# Mutational analysis of an antibody Fv against an archaeal OB domain-containing protein

The starting design was an antibody Fv modelled against a largely β-stranded surface of an archaeal OB domain-containing protein. All structures and binding effects described here were computed, and none was measured.

Target sequence: MRQSKSTHRAKKTQAYRQKVSELVADSPVHRIELVLLRVYPRRMVYSDQYVGPVAAACGRDETGIVGVVLWNEQIEKVKVGDVLRIESGWCRSRNGELVVSTGKNGTMQILHR

Starting design: VH: QVQLVQSGAEVKKPGSSVKVSCKASGGTISSNFISWVRQAPGQGLEWMGWILPKRGITNYAQKFQGRVIITADESSNTAYMELNSLKSEDTAVYYCAKDANDEGIFGFIKENVGLDIWGQGTMVTVSS VL: DIVLTQTPLSLPVSLGDQASISCRSSQSMLDSILDSYLHWYLQKPGQSPKLLIYKVSNRASGVPDRFSGSGSGTDFTLKISRVEAEDLGVYFCSQPDTNQRSTFGAGTKLELK

Here is the predicted structure of the unmutated complex.
Amino acid sequence: MRQSKSTHRAKKTQAYRQKVSELVADSPVHRIELVLLRVYPRRMVYSDQYVGPVAAACGRDETGIVGVVLWNEQIEKVKVGDVLRIESGWCRSRNGELVVSTGKNGTMQILHR
Amino acid sequence: QVQLVQSGAEVKKPGSSVKVSCKASGGTISSNFISWVRQAPGQGLEWMGWILPKRGITNYAQKFQGRVIITADESSNTAYMELNSLKSEDTAVYYCAKDANDEGIFGFIKENVGLDIWGQGTMVTVSS
Amino acid sequence: DIVLTQTPLSLPVSLGDQASISCRSSQSMLDSILDSYLHWYLQKPGQSPKLLIYKVSNRASGVPDRFSGSGSGTDFTLKISRVEAEDLGVYFCSQPDTNQRSTFGAGTKLELK
Repeated sequence: MRQSKSTHRAKKTQAYRQKVSELVADSPVHRIELVLLRVYPRRMVYSDQYVGPVAAACGRDETGIVGVVLWNEQIEKVKVGDVLRIESGWCRSRNGELVVSTGKNGTMQILHR
Repeated sequence: QVQLVQSGAEVKKPGSSVKVSCKASGGTISSNFISWVRQAPGQGLEWMGWILPKRGITNYAQKFQGRVIITADESSNTAYMELNSLKSEDTAVYYCAKDANDEGIFGFIKENVGLDIWGQGTMVTVSS
Repeated sequence: DIVLTQTPLSLPVSLGDQASISCRSSQSMLDSILDSYLHWYLQKPGQSPKLLIYKVSNRASGVPDRFSGSGSGTDFTLKISRVEAEDLGVYFCSQPDTNQRSTFGAGTKLELK
């Protein structure tokens, strides 16, 4: 019976921390942990779904570097050197580079300062 | 492909107002930034402001703050630019233009990508 | 407001020449993760402007590959590898500020010698 085995594997994959090297554009990010390397100046964004400040940033783990998008209060909460955890986030490609963020429904927490 | 067709040329006296229309066809513009850009004879391009029609949010160049009103009517797929207290230096061709908008950072936040579709322009002449 | 300085203001060429047009921004909005929002437009005589290059280096639909854009920080360049008659006209750069208010450069007229 294939159904019981696929159920067990699905639960195990939800426990894993994703790595930068495993990211796929236009896909959910269940959980990733990044050291914040740099935060760029913020800018205003006006769209159908979000109006407010956004800042680009760079984060890394042991497998690589990835762009991070911070928005609204997230910008003020972080400092370079923080270890961030993003859960239920999103990954997209921008001009050939991957970026991750919390998206609309994800969360961000600072694990270490 | 979206096309933008503007209202016809106008001759105005100083102190009056003008309202130029910009009707879109071939697609809705409700989720696109719609900019107004003018060009005085023999001069360069001057950005005046934009509207995001679905949210009704506007943003104006400081030079035009207080004199320009940009609106949109989603039901008619039309944007408008009204310029008040006209002066002779307001003589120009007025363009509307649609930002291409791409899916932005998260696939649902649109970003300005540049003005990919332009109207034909509306000549407004202000003379005494 | 951002000031965009284009050089040269007039660029006389022969057909087949390589042409290079510079745009310098008074403010850096460079972000290694997010594109700079520097765009190029061409206005041919008697026509509306047309988008040529968006976000520094991306060609708009239908734009020939002899056009290329490059740059970062405050310095941006548009190149035409082989000028053709239909390339004559005025080139404008454009960039928004952090509050999404745009400006245009003064223009560079590409014209025959």

Binder residues carry the prefix H: (heavy chain) or L: (light chain), and unprefixed residues belong to the target. Numbering is sequential along each chain.

Initially, H:Phe33, H:Trp50, H:Ile57 and L:Gln100 surrounded Tyr46, while CDR-H2 reached Ser47 and Asp48. CDR-H3 laid hydrophobic side chains over Tyr50, Val69 and Trp71, made backbone hydrogen bonds to Arg92, and paired H:Glu111 with Arg94. CDR-L1 covered Arg43 and Ala56, and CDR-L3 bonded to the Met44 backbone. Each step was compared with the best design up to that point, termed the parent sequence.

Step 1. Binding after H:Phe33Trp + H:Ile109Ser was predicted to remain comparable. In CDR-H1, the tryptophan kept the contact with Tyr46 and added a hydrogen bond to its backbone. In CDR-H3, the small serine gave up the isoleucine's packing against Tyr50 and Trp71. Gain and loss may have cancelled, and the parent sequence was kept.

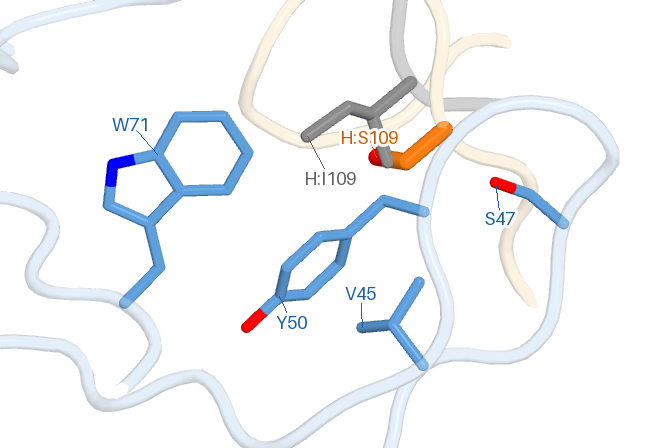
H:Ile109Ser is shown with Val45, Ser47, Tyr50 and Trp71, with the old side chain in gray, the new one in orange and target residues in blue. In every panel, a dashed line is a polar contact in that particular model; the description keeps to bonds found in a majority of the models.

Step 2. With H:Lys54Arg + H:Arg55His in CDR-H2, predicted affinity slipped. H:Lys54 had only grazed Asp48, whereas H:Arg55 had hydrogen-bonded to the backbone of Ser47 and Asp48 and rested against Val51. A shorter, mostly neutral histidine might not replace those interactions, but the variant could not be placed reliably enough to tell. It was discarded.

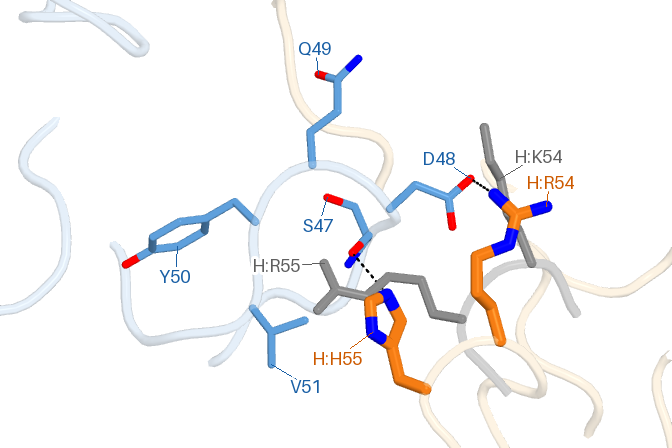
H:Lys54Arg and H:Arg55His are shown beside the target segment from Ser47 to Val51.

Step 3. For L:Leu34Ile + L:Asn58Thr + L:Asn99Arg, the prediction was essentially no difference. The isoleucine in CDR-L1 still met Arg43 but lost the leucine's reach to Ala56 and Arg94. L:58 made no persistent contact, and L:99 only skirted Met44 and Tyr46, before and after. These positions appeared tolerant, and the parent sequence stood.

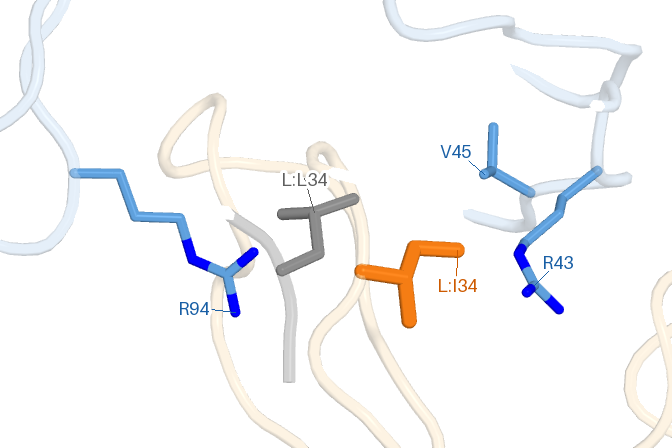
L:Leu34Ile is shown with Arg43, Val45 and Arg94, with the old binder superposed on the new pose.

Step 4. H:Leu52Ile + H:Lys110Phe likely gave a poorer binder than the parent sequence. H:Leu52 in CDR-H2 had lain against Ser47, and H:Lys110 in CDR-H3 at the fringe of Tyr46, Ser47 and Asp48. Either β-branching or the loss of a positive charge near Asp48 could have been unfavorable, but no dependable pose emerged. Neither mutation was kept.

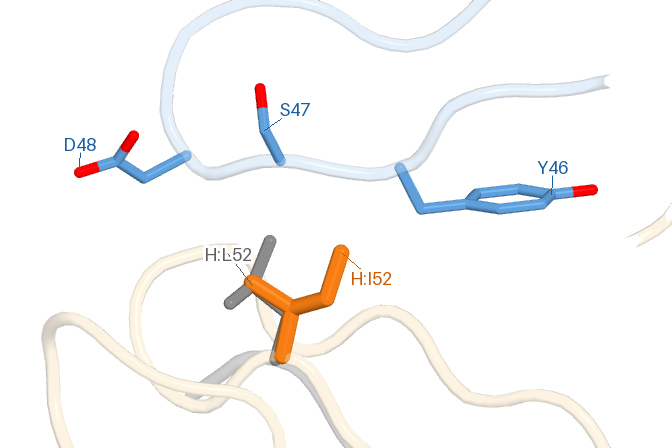
H:Leu52Ile is shown with Tyr46, Ser47 and Asp48.

Step 5. Modelled binding after H:Ile105Met + H:Phe108Tyr remained comparable. Both lay in CDR-H3. The tyrosine preserved the contacts around Trp71 and added Tyr50 and hydrogen bonds to Ser47 and Lys104. The methionine still touched Val69, but backbone bonds from the loop to Arg92 disappeared, and H:Phe106 left Val69 and Trp71. These losses possibly offset the gains, and the parent sequence was retained.

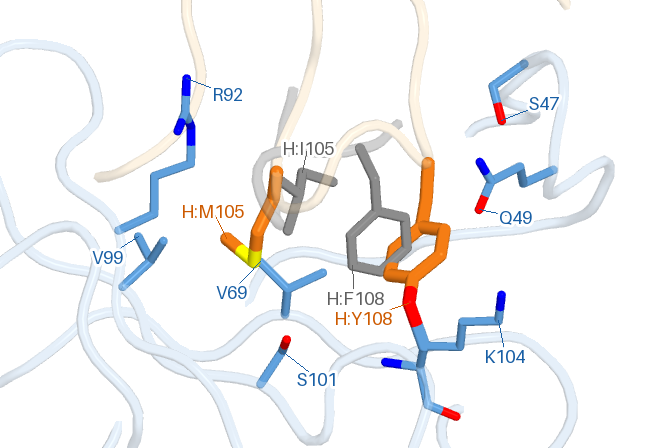
H:Ile105Met and H:Phe108Tyr are shown with target residues including Ser47, Gln49, Val69, Arg92 and Lys104.

Step 6. When H:Leu52Phe + H:Glu111Gln + L:Thr98Glu was introduced, predicted affinity climbed. The phenylalanine stayed against Ser47, and H:Gln111 exchanged the Arg94 salt bridge for contacts with Val45 and Tyr46, including a bond to the Tyr46 backbone. L:Glu98 in CDR-L3 kept the Arg43 contact and the main-chain bond to Met44. Its charge may have suited nearby Arg42 and Arg43, although no mutation could be credited alone. The variant became the parent sequence.

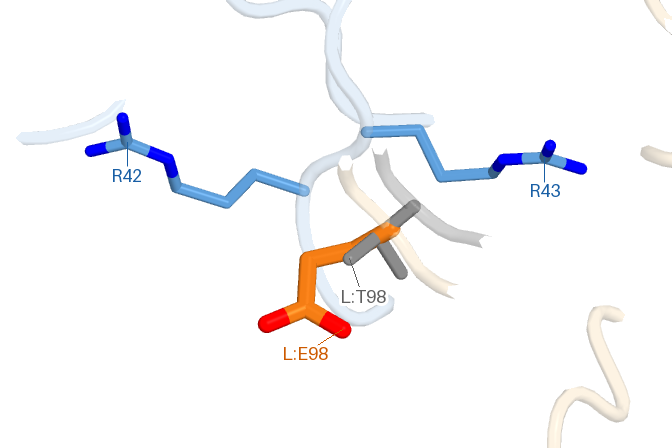
L:Thr98Glu is shown with Arg42 and Arg43.

Step 7. For H:Phe52Tyr + H:Gln111Glu, the computed outcome was better. The tyrosine remained on Ser47 and gained hydrogen bonds to the backbone and side chain of Asp48, as its hydroxyl would allow. Restoring H:Glu111 recovered the Arg94 salt bridge in place of the glutamine's contacts. Either could have contributed, and both were carried forward.

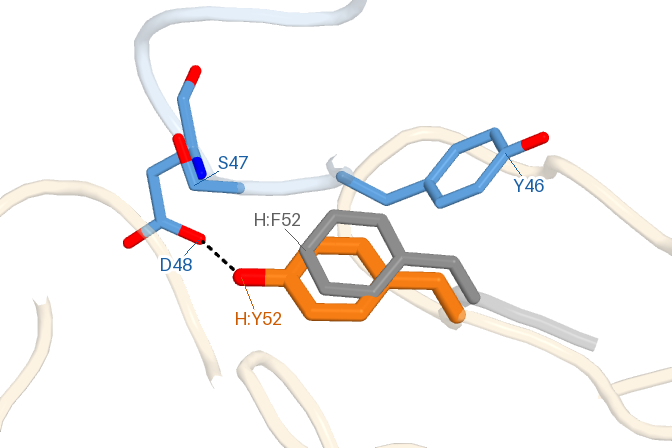
H:Phe52Tyr is shown with Tyr46, Ser47 and Asp48.

Step 8. H:Tyr52Leu + H:Ile105Arg likely gave a far poorer binder than the parent sequence. The leucine touched Tyr46 but lost Ser47 and the bonds to Asp48. H:Ile105 had lain against Arg94 in this parent, whereas the arginine hardly reached it, perhaps through charge repulsion. H:Phe106 also left Trp71. The variant was rejected.

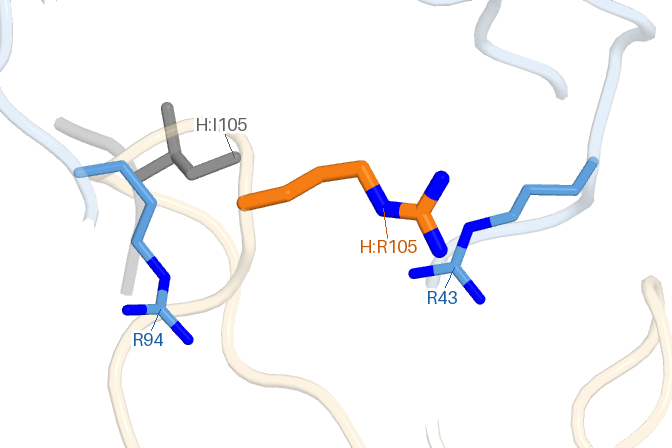
H:Ile105Arg is shown with Arg43 and Arg94, with the old binder superposed on the new pose.

Step 9. Predicted binding after H:Trp50Phe + H:Phe106Ser deteriorated sharply. The smaller ring at H:50 in CDR-H2 still met Tyr46. H:Phe106 had occupied a broad patch including Val69, Trp71, Trp90, Arg92 and Val99, whereas serine merely brushed Arg92. Hydrogen bonds to Asp48 from H:Ser31 and H:Tyr52 were also lost. The combined losses may explain the decline, and neither mutation was kept.

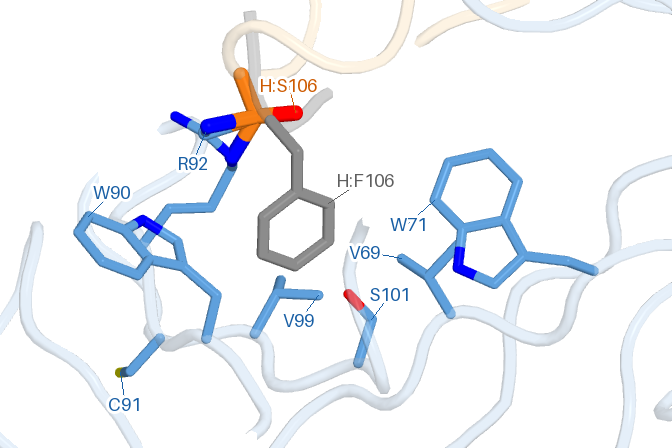
H:Phe106Ser is shown with target residues including Val69, Trp71, Trp90, Arg92 and Val99.

Step 10. With H:Phe106Arg + H:Glu111Pro + L:Asn99Val, predicted affinity fell steeply. Arginine put a positive charge where phenylalanine had adjoined Arg92, while proline removed the Arg94 partner and may have constrained CDR-H3. L:Asn99 had been peripheral. Without a reliable pose these explanations remained conjecture, and the parent sequence stood.

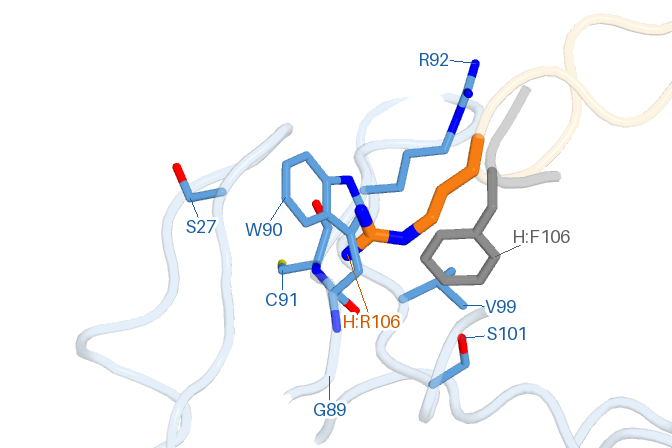
H:Phe106Arg is shown with target residues including Trp90, Cys91, Arg92 and Val99, with the variant superposed on the earlier design's pose.

Step 11. For H:Gly104Lys + H:Phe106Gln, the prediction was little difference. The lysine lost the glycine's backbone bond to Arg92, and the glutamine abandoned nearly all of the phenylalanine's patch. L:Tyr37 gained a hydrogen bond to Arg94, but the contacts did not readily explain this tolerance. The variant was not adopted.

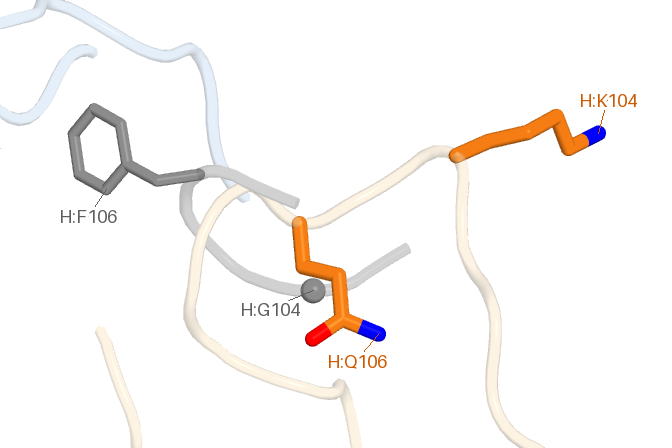
H:Gly104Lys and H:Phe106Gln are shown with the old binder superposed on the new pose and no target residue near enough to be drawn.

Step 12. H:Arg55Lys + H:Phe106Leu likely gave a better binder than the parent sequence. The lysine stayed against Asp48 and bonded to its backbone, though no longer to that of Ser47. The leucine kept Val69 and Trp71 and shifted from the Trp90 side of the patch toward Tyr50 and Val54. H:Glu103 gained contacts with Arg92 and Arg94, so the loop may have seated more favorably. Both mutations entered the parent sequence.

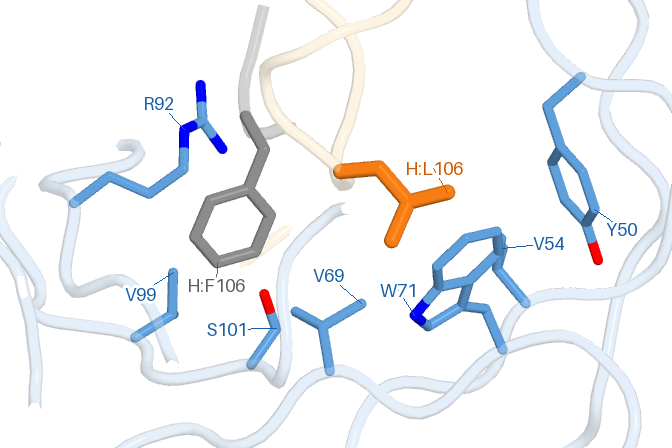
H:Phe106Leu is shown with target residues including Tyr50, Val54, Val69 and Trp71.

Step 13. Modelled binding after H:Phe33Tyr + L:Leu30Gly + L:Gln100Asn deteriorated greatly. The tyrosine added a bond to the Tyr46 backbone, and neither residue at L:30 held a lasting contact, though glycine may have loosened CDR-L1. The asparagine, one methylene shorter than glutamine, lost the bond to Met44 and the packing against Tyr46. That was a plausible cause, although CDR-H3 also lost interactions with Arg92 and Arg43. The variant was discarded.

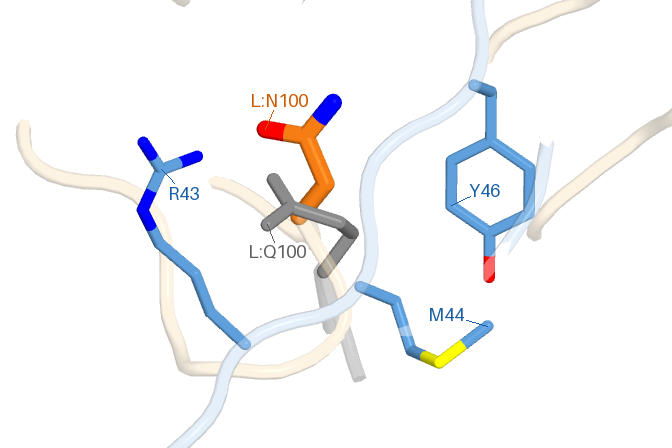
L:Gln100Asn is shown with Arg43, Met44 and Tyr46.

Step 14. When H:Phe33Leu + L:Leu30Phe was introduced, predicted affinity climbed. H:Leu33 maintained the Tyr46 contact without an aromatic ring. L:Phe30 reached Arg43, which the leucine had not engaged, possibly allowing a cation–π interaction. H:Tyr52 traded its Asp48 bonds for one to the Ser47 backbone and a contact with Val51. The pair was kept, its separate contributions unresolved.

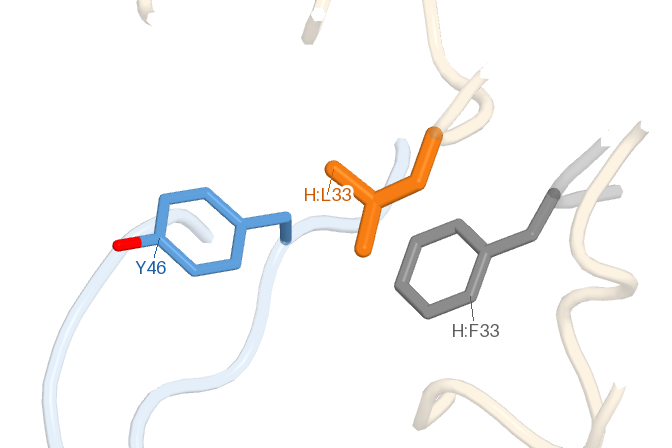
H:Phe33Leu is shown with Tyr46.

The step 14 variant was the best overall, with a confidently modelled interface and far better predicted binding than the start. It carried H:Phe33Leu + H:Leu52Tyr + H:Arg55Lys + H:Phe106Leu + L:Leu30Phe + L:Thr98Glu.

Final design: VH: QVQLVQSGAEVKKPGSSVKVSCKASGGTISSNLISWVRQAPGQGLEWMGWIYPKKGITNYAQKFQGRVIITADESSNTAYMELNSLKSEDTAVYYCAKDANDEGILGFIKENVGLDIWGQGTMVTVSS VL: DIVLTQTPLSLPVSLGDQASISCRSSQSMFDSILDSYLHWYLQKPGQSPKLLIYKVSNRASGVPDRFSGSGSGTDFTLKISRVEAEDLGVYFCSQPDENQRSTFGAGTKLELK

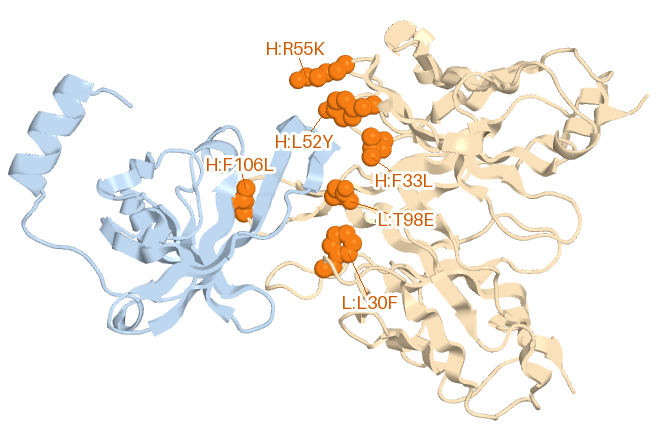
The whole final complex is shown with the target in pale blue, the binder in pale orange and side chains differing from the start as orange spheres.

Overall, the predictions favored enclosing Tyr46 with hydrophobic side chains at H:33, H:50 and H:57, together with a glutamine at L:100 long enough to reach Met44. Beside Ser47 and Asp48, they favored a hydrogen-bonding tyrosine at H:52 and a long basic residue at H:55. The surface around Val69 and Trp71 was best served by nonpolar residues at H:105, H:106, H:108 and H:109, with leucine at H:106, although some polar replacements were tolerated. The target's arginines were matched by acidic residues at H:103, H:111, L:35 and L:98 and an aromatic ring at L:30.

The predictions disfavored variants with arginine at H:105 or H:106, near Arg92 and Arg94, serine at H:106, proline at H:111, isoleucine or a return to leucine at H:52, histidine at H:55, or asparagine at L:100. Because every step combined mutations, these preferences remained inferences about individual positions.